Q: Which feature of the target stands out, and what are the two starting sequences? The target is a Rieske domain-containing protein from a Gammaproteobacteria bacterium, and the binder is a three-helix miniprotein of 65 residues.
Target: MLESNEDDWYPLCSIDELAEGALKKFEVNDVALVVVRIGDEHRAFPPFCPHMSEPLHESGICAGAVLTCSKHLWQWNLLTGEQQGPAEKALLMYETSVRQAKVWVRVGKELVYDYQEEDEEDDFEW
Starting binder: GIDFDALSDAELERYVDYQLRNVLGYDDMDDDQKRYERRLYRRYLRSPTFRRILREFLAYIFAAQ

A model of the two together, with the target as the first chain:
Amino acid sequence: MLESNEDDWYPLCSIDELAEGALKKFEVNDVALVVVRIGDEHRAFPPFCPHMSEPLHESGICAGAVLTCSKHLWQWNLLTGEQQGPAEKALLMYETSVRQAKVWVRVGKELVYDYQEEDEEDDFEW
Amino acid sequence: GIDFDALSDAELERYVDYQLRNVLGYDDMDDDQKRYERRLYRRYLRSPTFRRILREFLAYIFAAQ
């Protein structure tokens, strides 16, 4: 019934179009996402920081495998998935693959964050 | 450059204030956003782990000592 959807793979660009550590924005099947190349690997994720929806292609800085959102220093190791710094939410990721010198991404459903959480502990500790 | 490993807590707070005003556009925020950002950074600065990460990040983006 969903034969084409069982793959859910879409081509993004040639591997030559992704500079090391540069965050590049794409849209496939009406889903916006950001891709970065770290060495021979690629990572794809929703375009907004899980904290306060900062556009990561603008606020994000990659130092090696570590992505930092420069506003509040939330960090993620893009190769291991480990949260670092003050990060309180994981970075959601789409599957990627290199096929015939192109980067492909798997997008079934758009990955979204819940932005409703507030930090109230400062009020109690003062 | 600046030796971020040698900063006292008070000096580090002054650099956070600089970052809020000059990097994040603090002065252009409305009052609710200003209060939120100050409260959040005050919580973060109480954490030795956050202070270490901030020092490392500042050293990286300036690329000099």

A: His72 of the target stands out. In Rieske domains, two cysteines and two histidines hold an iron-sulfur cluster, and His72 sits in that motif, as does His51. Its ring can take part in hydrogen bonds and also offers a flat surface to pack against. All the structures and rankings discussed here are computed; none is measured. The starting binder has no reliably predicted placement on the target, so its contacts can't be described yet.

Q: The first step is tyrosine 44 to isoleucine, in the binder's helix 2. What happens?

A: With no dependable placement, there are no known contacts for Tyr44. The isoleucine version is predicted to bind worse, so tyrosine stays. The new model has no trustworthy placement either. A likely factor is that isoleucine lacks both the aromatic ring and the hydroxyl.

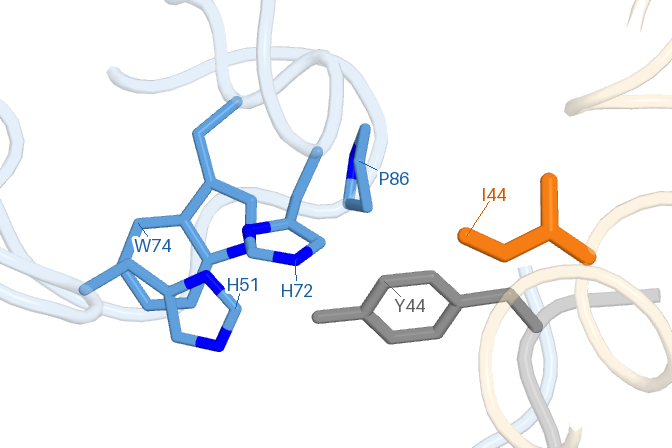
Tyrosine 44 to isoleucine, with the old side chain in gray, the new one in orange and target residues His51, His72, Trp74 and Pro86 in blue. The close-ups each come from a single predicted structure, whose polar contacts are dashed; the discussion ignores those that don't recur across predictions.

Q: Next is glutamate 37 to lysine, also in helix 2. Does reversing the charge matter?

A: Glu37's contacts are equally unknown. The replacement ranks lower than the best design so far, which is still the starting one, and it brings no reliable placement. The target carries a lysine, Lys71, beside His72, so a positive charge may be less welcome here than a negative one.

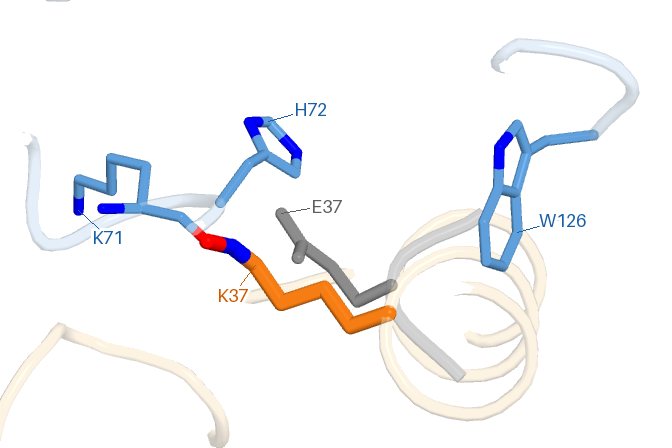
Glutamate 37 to lysine, with the old binder laid onto the new pose, near target residues Lys71, His72 and Trp126.

Q: In helix 1, glutamine 19 to lysine is the next step. How does it compare?

A: Gln19 has no established contact to lose. The replacement is predicted to be tolerated: it ranks about level with the starting design and isn't carried forward. Its placement is uncertain too, so the contacts can't say why the two come out alike.

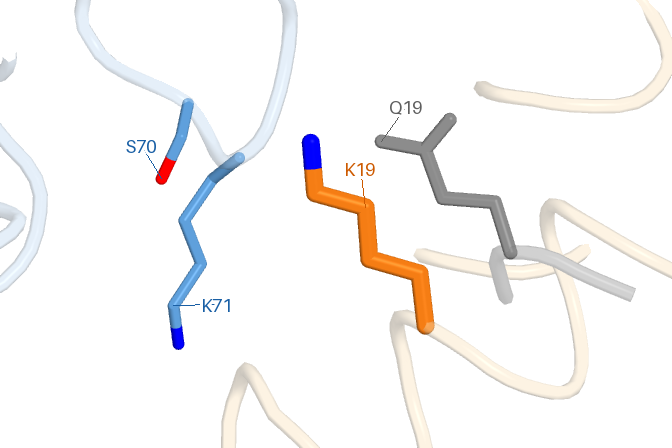
Glutamine 19 to lysine, near target residues Ser70 and Lys71.

Q: Now two replacements together: leucine 24 to isoleucine in helix 1 and tyrosine 60 to arginine in helix 3. What do they do?

A: Neither old residue has a known partner. The pair underperforms the starting design in silico and is dropped. No reliable contacts appear, and the result can't be assigned to either replacement. One possibility is that arginine gives up an aromatic surface at position 60.

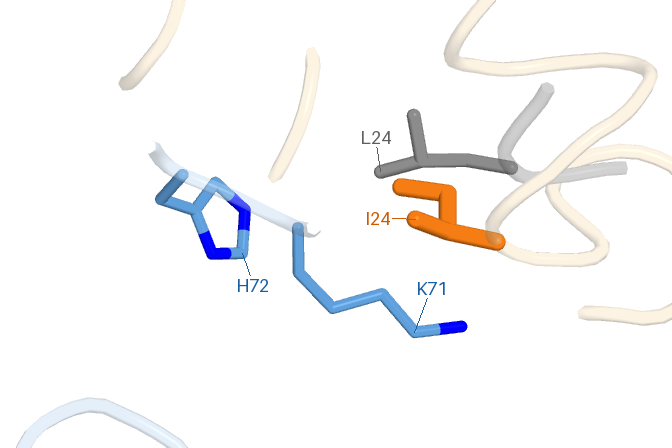
Leucine 24 to isoleucine, near target residues Lys71 and His72.

Q: Another pair: arginine 46 to phenylalanine in helix 2 and leucine 54 to glycine in helix 3. And here?

A: The old contacts remain undefined. Together the replacements are predicted to be damaging, and the starting design stays in place. The new placement is no clearer. Glycine removes a whole greasy side chain and tends to loosen helices, which may contribute, but the pair doesn't separate the two effects.

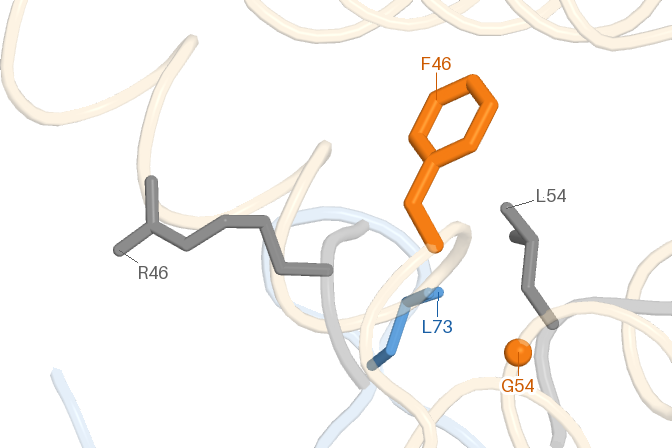
Arginine 46 to phenylalanine and leucine 54 to glycine, with the old binder laid onto the new pose, near target residue Leu73.

Q: Back to helix 1, with glutamine 19 to histidine. Does this side chain behave differently from lysine?

A: Gln19 still has no reliable contact in the starting design. With histidine, the binder ranks far higher and becomes the best design so far. It also gains a confident predicted placement, in which the His19 side chain hydrogen-bonds to the target backbone at Ser70 and Lys71. Histidine probably suits this spot because its ring is both polar and flat.

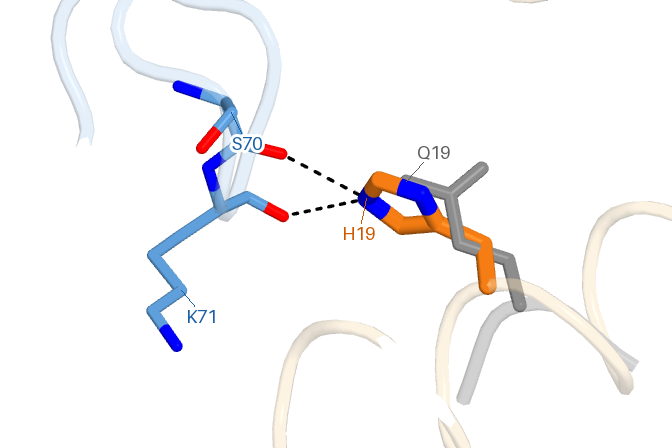
Glutamine 19 to histidine, near target residues Ser70 and Lys71.

Q: With histidine 19 kept, the next step pairs glutamate 37 to arginine with phenylalanine 57 to leucine. What do the old residues touch?

A: Glu37 hydrogen-bonds to the target's His72 and packs against it. Phe57, in helix 3, packs against Ile61, Thr68, Ser70 and Leu73. The double replacement is predicted to bind far worse, so both old residues stay. The confident placement is lost as well. Reversing a charge and shrinking an aromatic side chain could each hurt, and this step can't tell them apart.

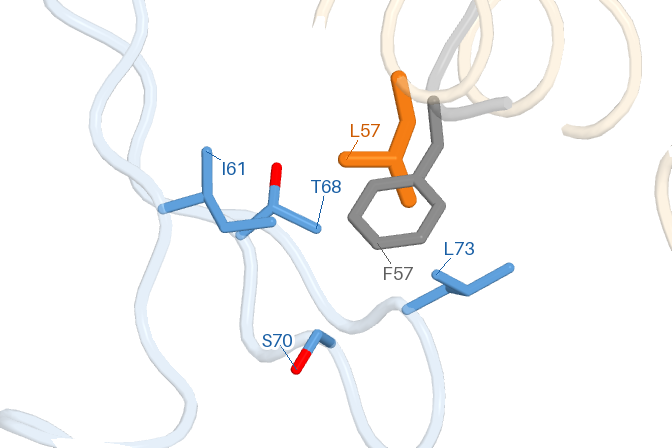
Phenylalanine 57 to leucine, near target residues Ile61, Thr68, Ser70 and Leu73.

Q: What about tyrosine 41 to phenylalanine in helix 2, together with isoleucine 53 to alanine in helix 3?

A: Tyr41's side chain hydrogen-bonds to the backbone of Lys71, and its ring packs on His72. Ile53 packs on Gln75. The pair ranks about even with the best design so far and isn't adopted. Phe41 keeps the His72 packing but loses the hydrogen bond, while Ala53 makes only slight contact with Gln75 and Gly85. Elsewhere, Leu24 loses its packing on His72, Thr49 gains packing on Gly85, and Tyr60 gains a hydrogen bond to the backbone of Cys62. These gains may offset the losses.

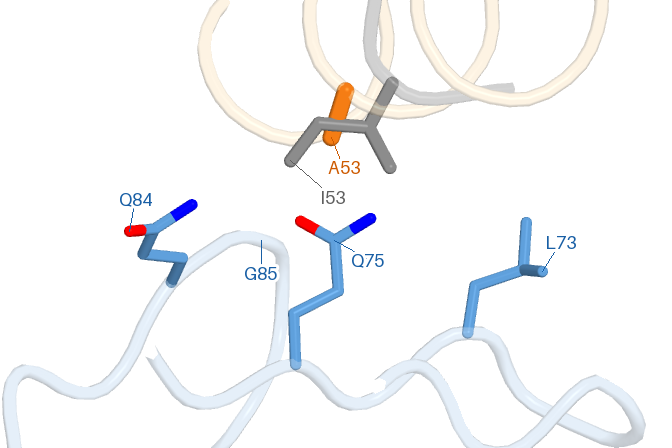
Isoleucine 53 to alanine, near target residues Leu73, Gln75, Gln84 and Gly85.

Q: Position 53 again, this time isoleucine to leucine alone. Both are greasy and similar in size. Is that enough?

A: Ile53 is still the residue packing on Gln75. The leucine version is predicted to bind far worse, and isoleucine remains. No dependable placement survives, so there are no new contacts to compare. Since greasiness and size barely change, the different branching of the side chain is the likeliest culprit.

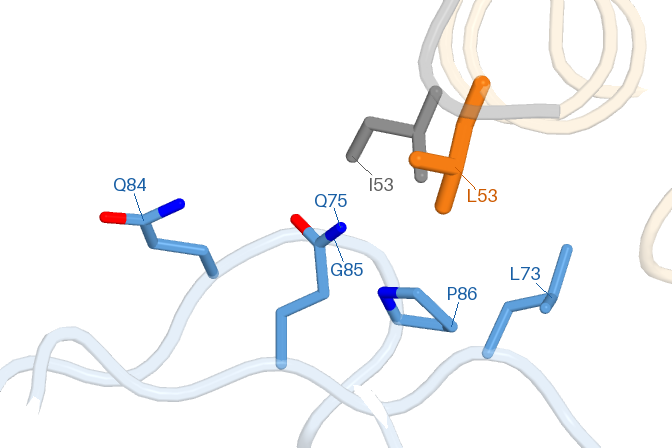
Isoleucine 53 to leucine, near target residues Leu73, Gln75, Gln84, Gly85 and Pro86.

Q: Next, tyrosine 60 to arginine by itself, in helix 3. What is at stake?

A: Tyr60 packs on the target's Ile61 and Ala63. The replacement is predicted to be tolerated, ranking about the same, and tyrosine is kept. Arg60 only grazes the same two residues. The arginine chain may cover just enough of this greasy patch to avoid a clear penalty.

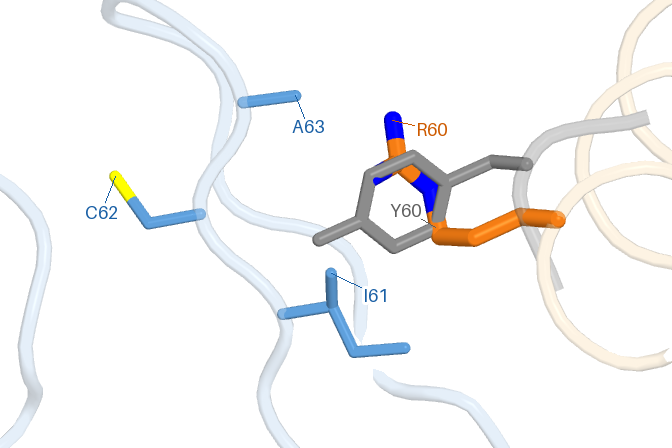
Tyrosine 60 to arginine, near target residues Ile61, Cys62 and Ala63.

Q: Two replacements in helix 2: glutamine 33 to arginine and tyrosine 41 to phenylalanine. How do they fare?

A: Gln33 makes slight contact with the target's Met52, while Tyr41 has its backbone hydrogen bond at Lys71 and its packing on His72. The pair outperforms the best design so far in silico and replaces it. Arg33 now packs on Met52, and Phe41 still packs on His72 without the hydrogen bond. Tyr60 gains a hydrogen bond to the backbone of Cys62, while Ile53 loses its packing on Gln75. Arginine's longer chain plausibly covers Met52 better, though the step doesn't isolate it.

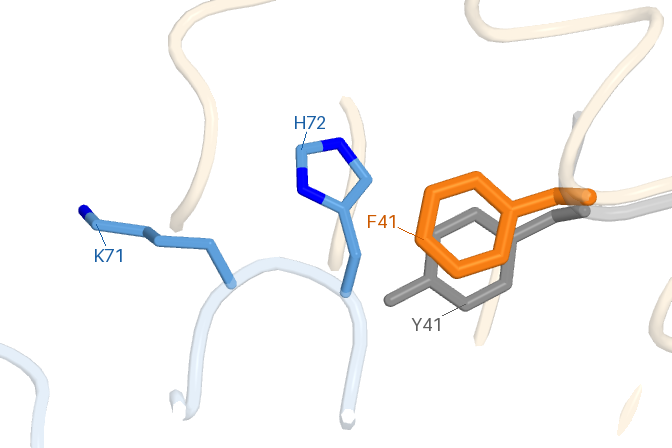
Tyrosine 41 to phenylalanine, near target residues Lys71 and His72.

Q: With arginine 33 and phenylalanine 41 in place, aspartate 5 to leucine comes next, in the loop before helix 1. Does it reach the target?

A: Asp5 makes no lasting contact with the target. The replacement is predicted to be advantageous and is carried forward. Leu5 makes no lasting contact either, but His19 now also packs on Lys71. The contacts don't show how a change at position 5 would bring that about.

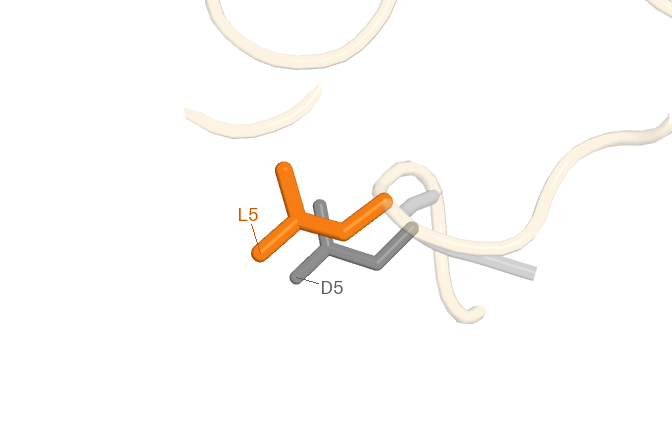
Aspartate 5 to leucine, with no target residue close enough to be drawn.

Q: Tyrosine 44 to phenylalanine removes a single hydroxyl. What was that residue doing?

A: Tyr44 hydrogen-bonds to the target's Trp74 and packs on Pro86. Without the hydroxyl, the design ranks far lower, so tyrosine stays. Phe44 keeps the Pro86 packing but has no hydrogen bond to Trp74. That lost bond is the likely reason.

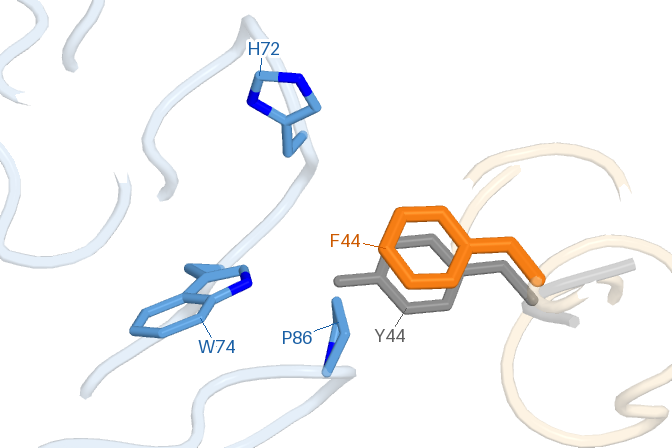
Tyrosine 44 to phenylalanine, near target residues His72, Trp74 and Pro86.

Q: Now glutamate 37 to aspartate, paired with isoleucine 53 to alanine. Does the shorter acid still work?

A: Glu37 both hydrogen-bonds to and packs on His72, and Ile53 now packs on Gly85. The pair is predicted to bind worse and is set aside. Asp37 keeps the hydrogen bond but not the packing, and Ala53 makes only slight contact with Gln75 and Gly85. Packing by His19 on Lys71, Leu24 on His72 and Leu54 on Leu73 also disappears, while Thr49 gains Gly85 and Tyr60 gains Cys62. Both new side chains are smaller, which may leave the interface less well filled.

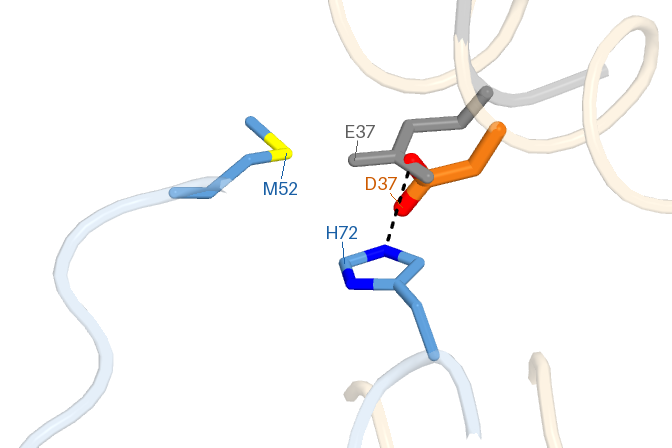
Glutamate 37 to aspartate, near target residues Met52 and His72.

Q: What if histidine 19 goes back to glutamine, in the best design so far?

A: His19's side chain hydrogen-bonds to the backbone of Ser70 and Lys71, and its ring packs on Lys71. The reversal underperforms in silico, so histidine is retained. Gln19 makes the same hydrogen bonds but loses the packing, which suggests that the ring itself contributes.

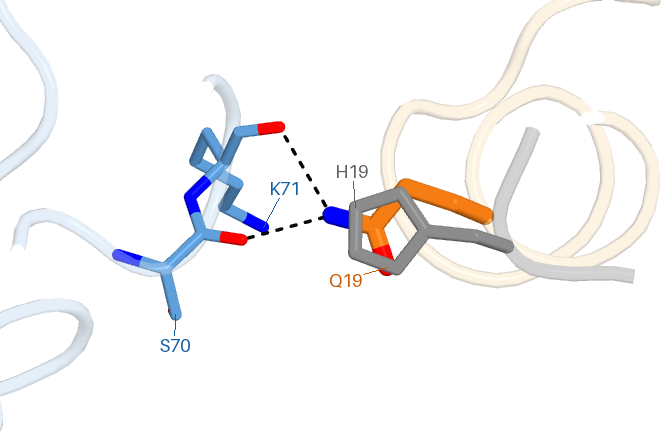
Histidine 19 to glutamine, near target residues Ser70 and Lys71.

Q: Arginine 46 to tryptophan puts a large aromatic side chain in helix 2. What does it find there?

A: Arg46 has no steady target contact. The replacement is predicted to be damaging and isn't kept. Trp46 finds no steady partner either. Ile53 gains packing on Gln75, while Tyr60 loses its hydrogen bond to the backbone of Cys62. These shifts don't clearly explain the drop.

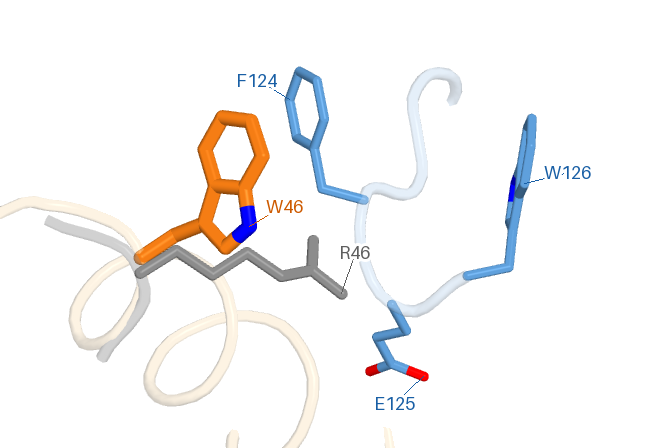
Arginine 46 to tryptophan, near target residues Phe124, Glu125 and Trp126.

Q: Then arginine 39 to tyrosine in helix 2, with tyrosine 60 to phenylalanine in helix 3. What do they change?

A: Arg39 lightly touches Glu121 and Trp126. Tyr60 packs on Ile61 and Ala63 and hydrogen-bonds to the backbone of Cys62. Together the replacements rank lower, and both old residues remain. Tyr39 has no steady contact, while Phe60 keeps its packing but loses the hydrogen bond. That loss may matter, but the pair leaves the blame unsettled.

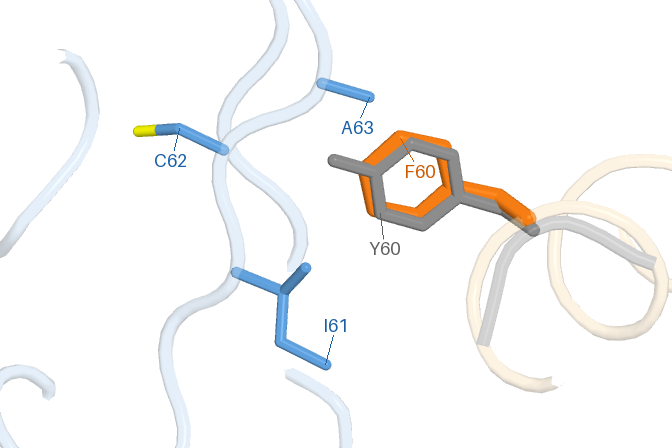
Tyrosine 60 to phenylalanine, near target residues Ile61, Cys62 and Ala63.

Q: And tyrosine 44 to arginine with arginine 46 to tyrosine? Glu88 of the target is nearby.

A: Tyr44 still holds Trp74 and Pro86, Arg46 still has no steady contact, and the neighbouring Arg43 forms a salt bridge with Glu88. The double replacement is predicted to bind far worse and is rejected. Arg44 packs on Pro86 and pairs with Glu88, but the Trp74 hydrogen bond and Arg43's salt bridge are gone. So are His19's packing on Lys71 and Phe57's on Thr68, though Ile53 gains Leu73 and Gln75. The new salt bridge seems to stand in for the old one rather than add to it.

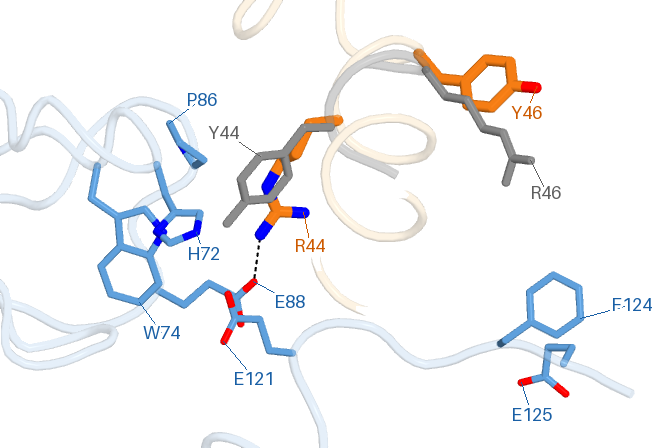
Tyrosine 44 to arginine and arginine 46 to tyrosine, near target residues His72, Trp74, Pro86, Glu88, Glu121, Phe124 and Glu125.

Q: Which design finishes as the overall best?

A: It is the one carrying leucine 5, histidine 19, arginine 33 and phenylalanine 41. It ranks far above the starting design, with a confident predicted interface.
Final binder: GIDFLALSDAELERYVDYHLRNVLGYDDMDDDRKRYERRLFRRYLRSPTFRRILREFLAYIFAAQ

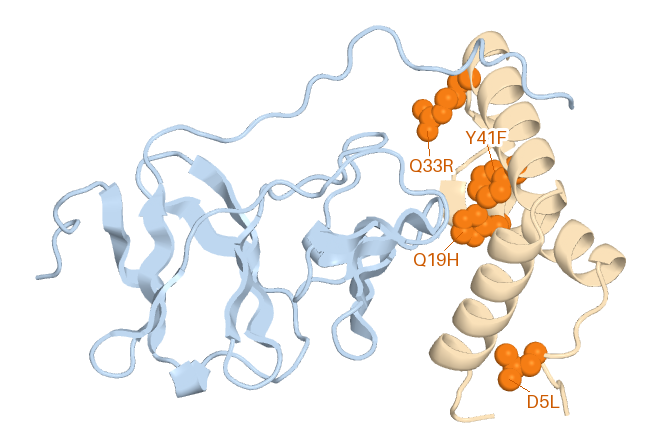
The whole final complex, with the target in pale blue, the binder in pale orange and the side chains that differ from the start as orange spheres.

Q: What does this target want from a binder?

A: Around Ser70, Lys71 and His72, the predictions favor histidine at 19, a ring that can also hydrogen-bond, over glutamine. They favor glutamate at 37, which both bonds to and packs on His72. Lysine ranks lower there, and arginine and aspartate do so in pairs. Phenylalanine at 41 is compatible with His72.

Near Trp74 and Pro86, they favor tyrosine at 44, with both ring and hydroxyl. Phenylalanine and isoleucine each rank lower, as does arginine in a pair. Arg43 offers a charge partner for Glu88.

Along helix 3, isoleucine suits 53. Leucine is strongly disfavored, while alanine gives mixed results in pairs. Phe57 fills a greasy patch, though its only replacement is tested alongside another. Tyrosine at 60 is a reasonable choice, but arginine alone is tolerated.

Arginine at 33 looks useful over Met52, although it arrives together with phenylalanine 41. Leucine at 5 helps for reasons the contacts don't reveal.

The predictions advise against reversing the charge at 37, removing the hydroxyl at 44, or placing an aromatic side chain at 46, where tryptophan alone ranks lower. Whether any of these designs truly binds remains unknown.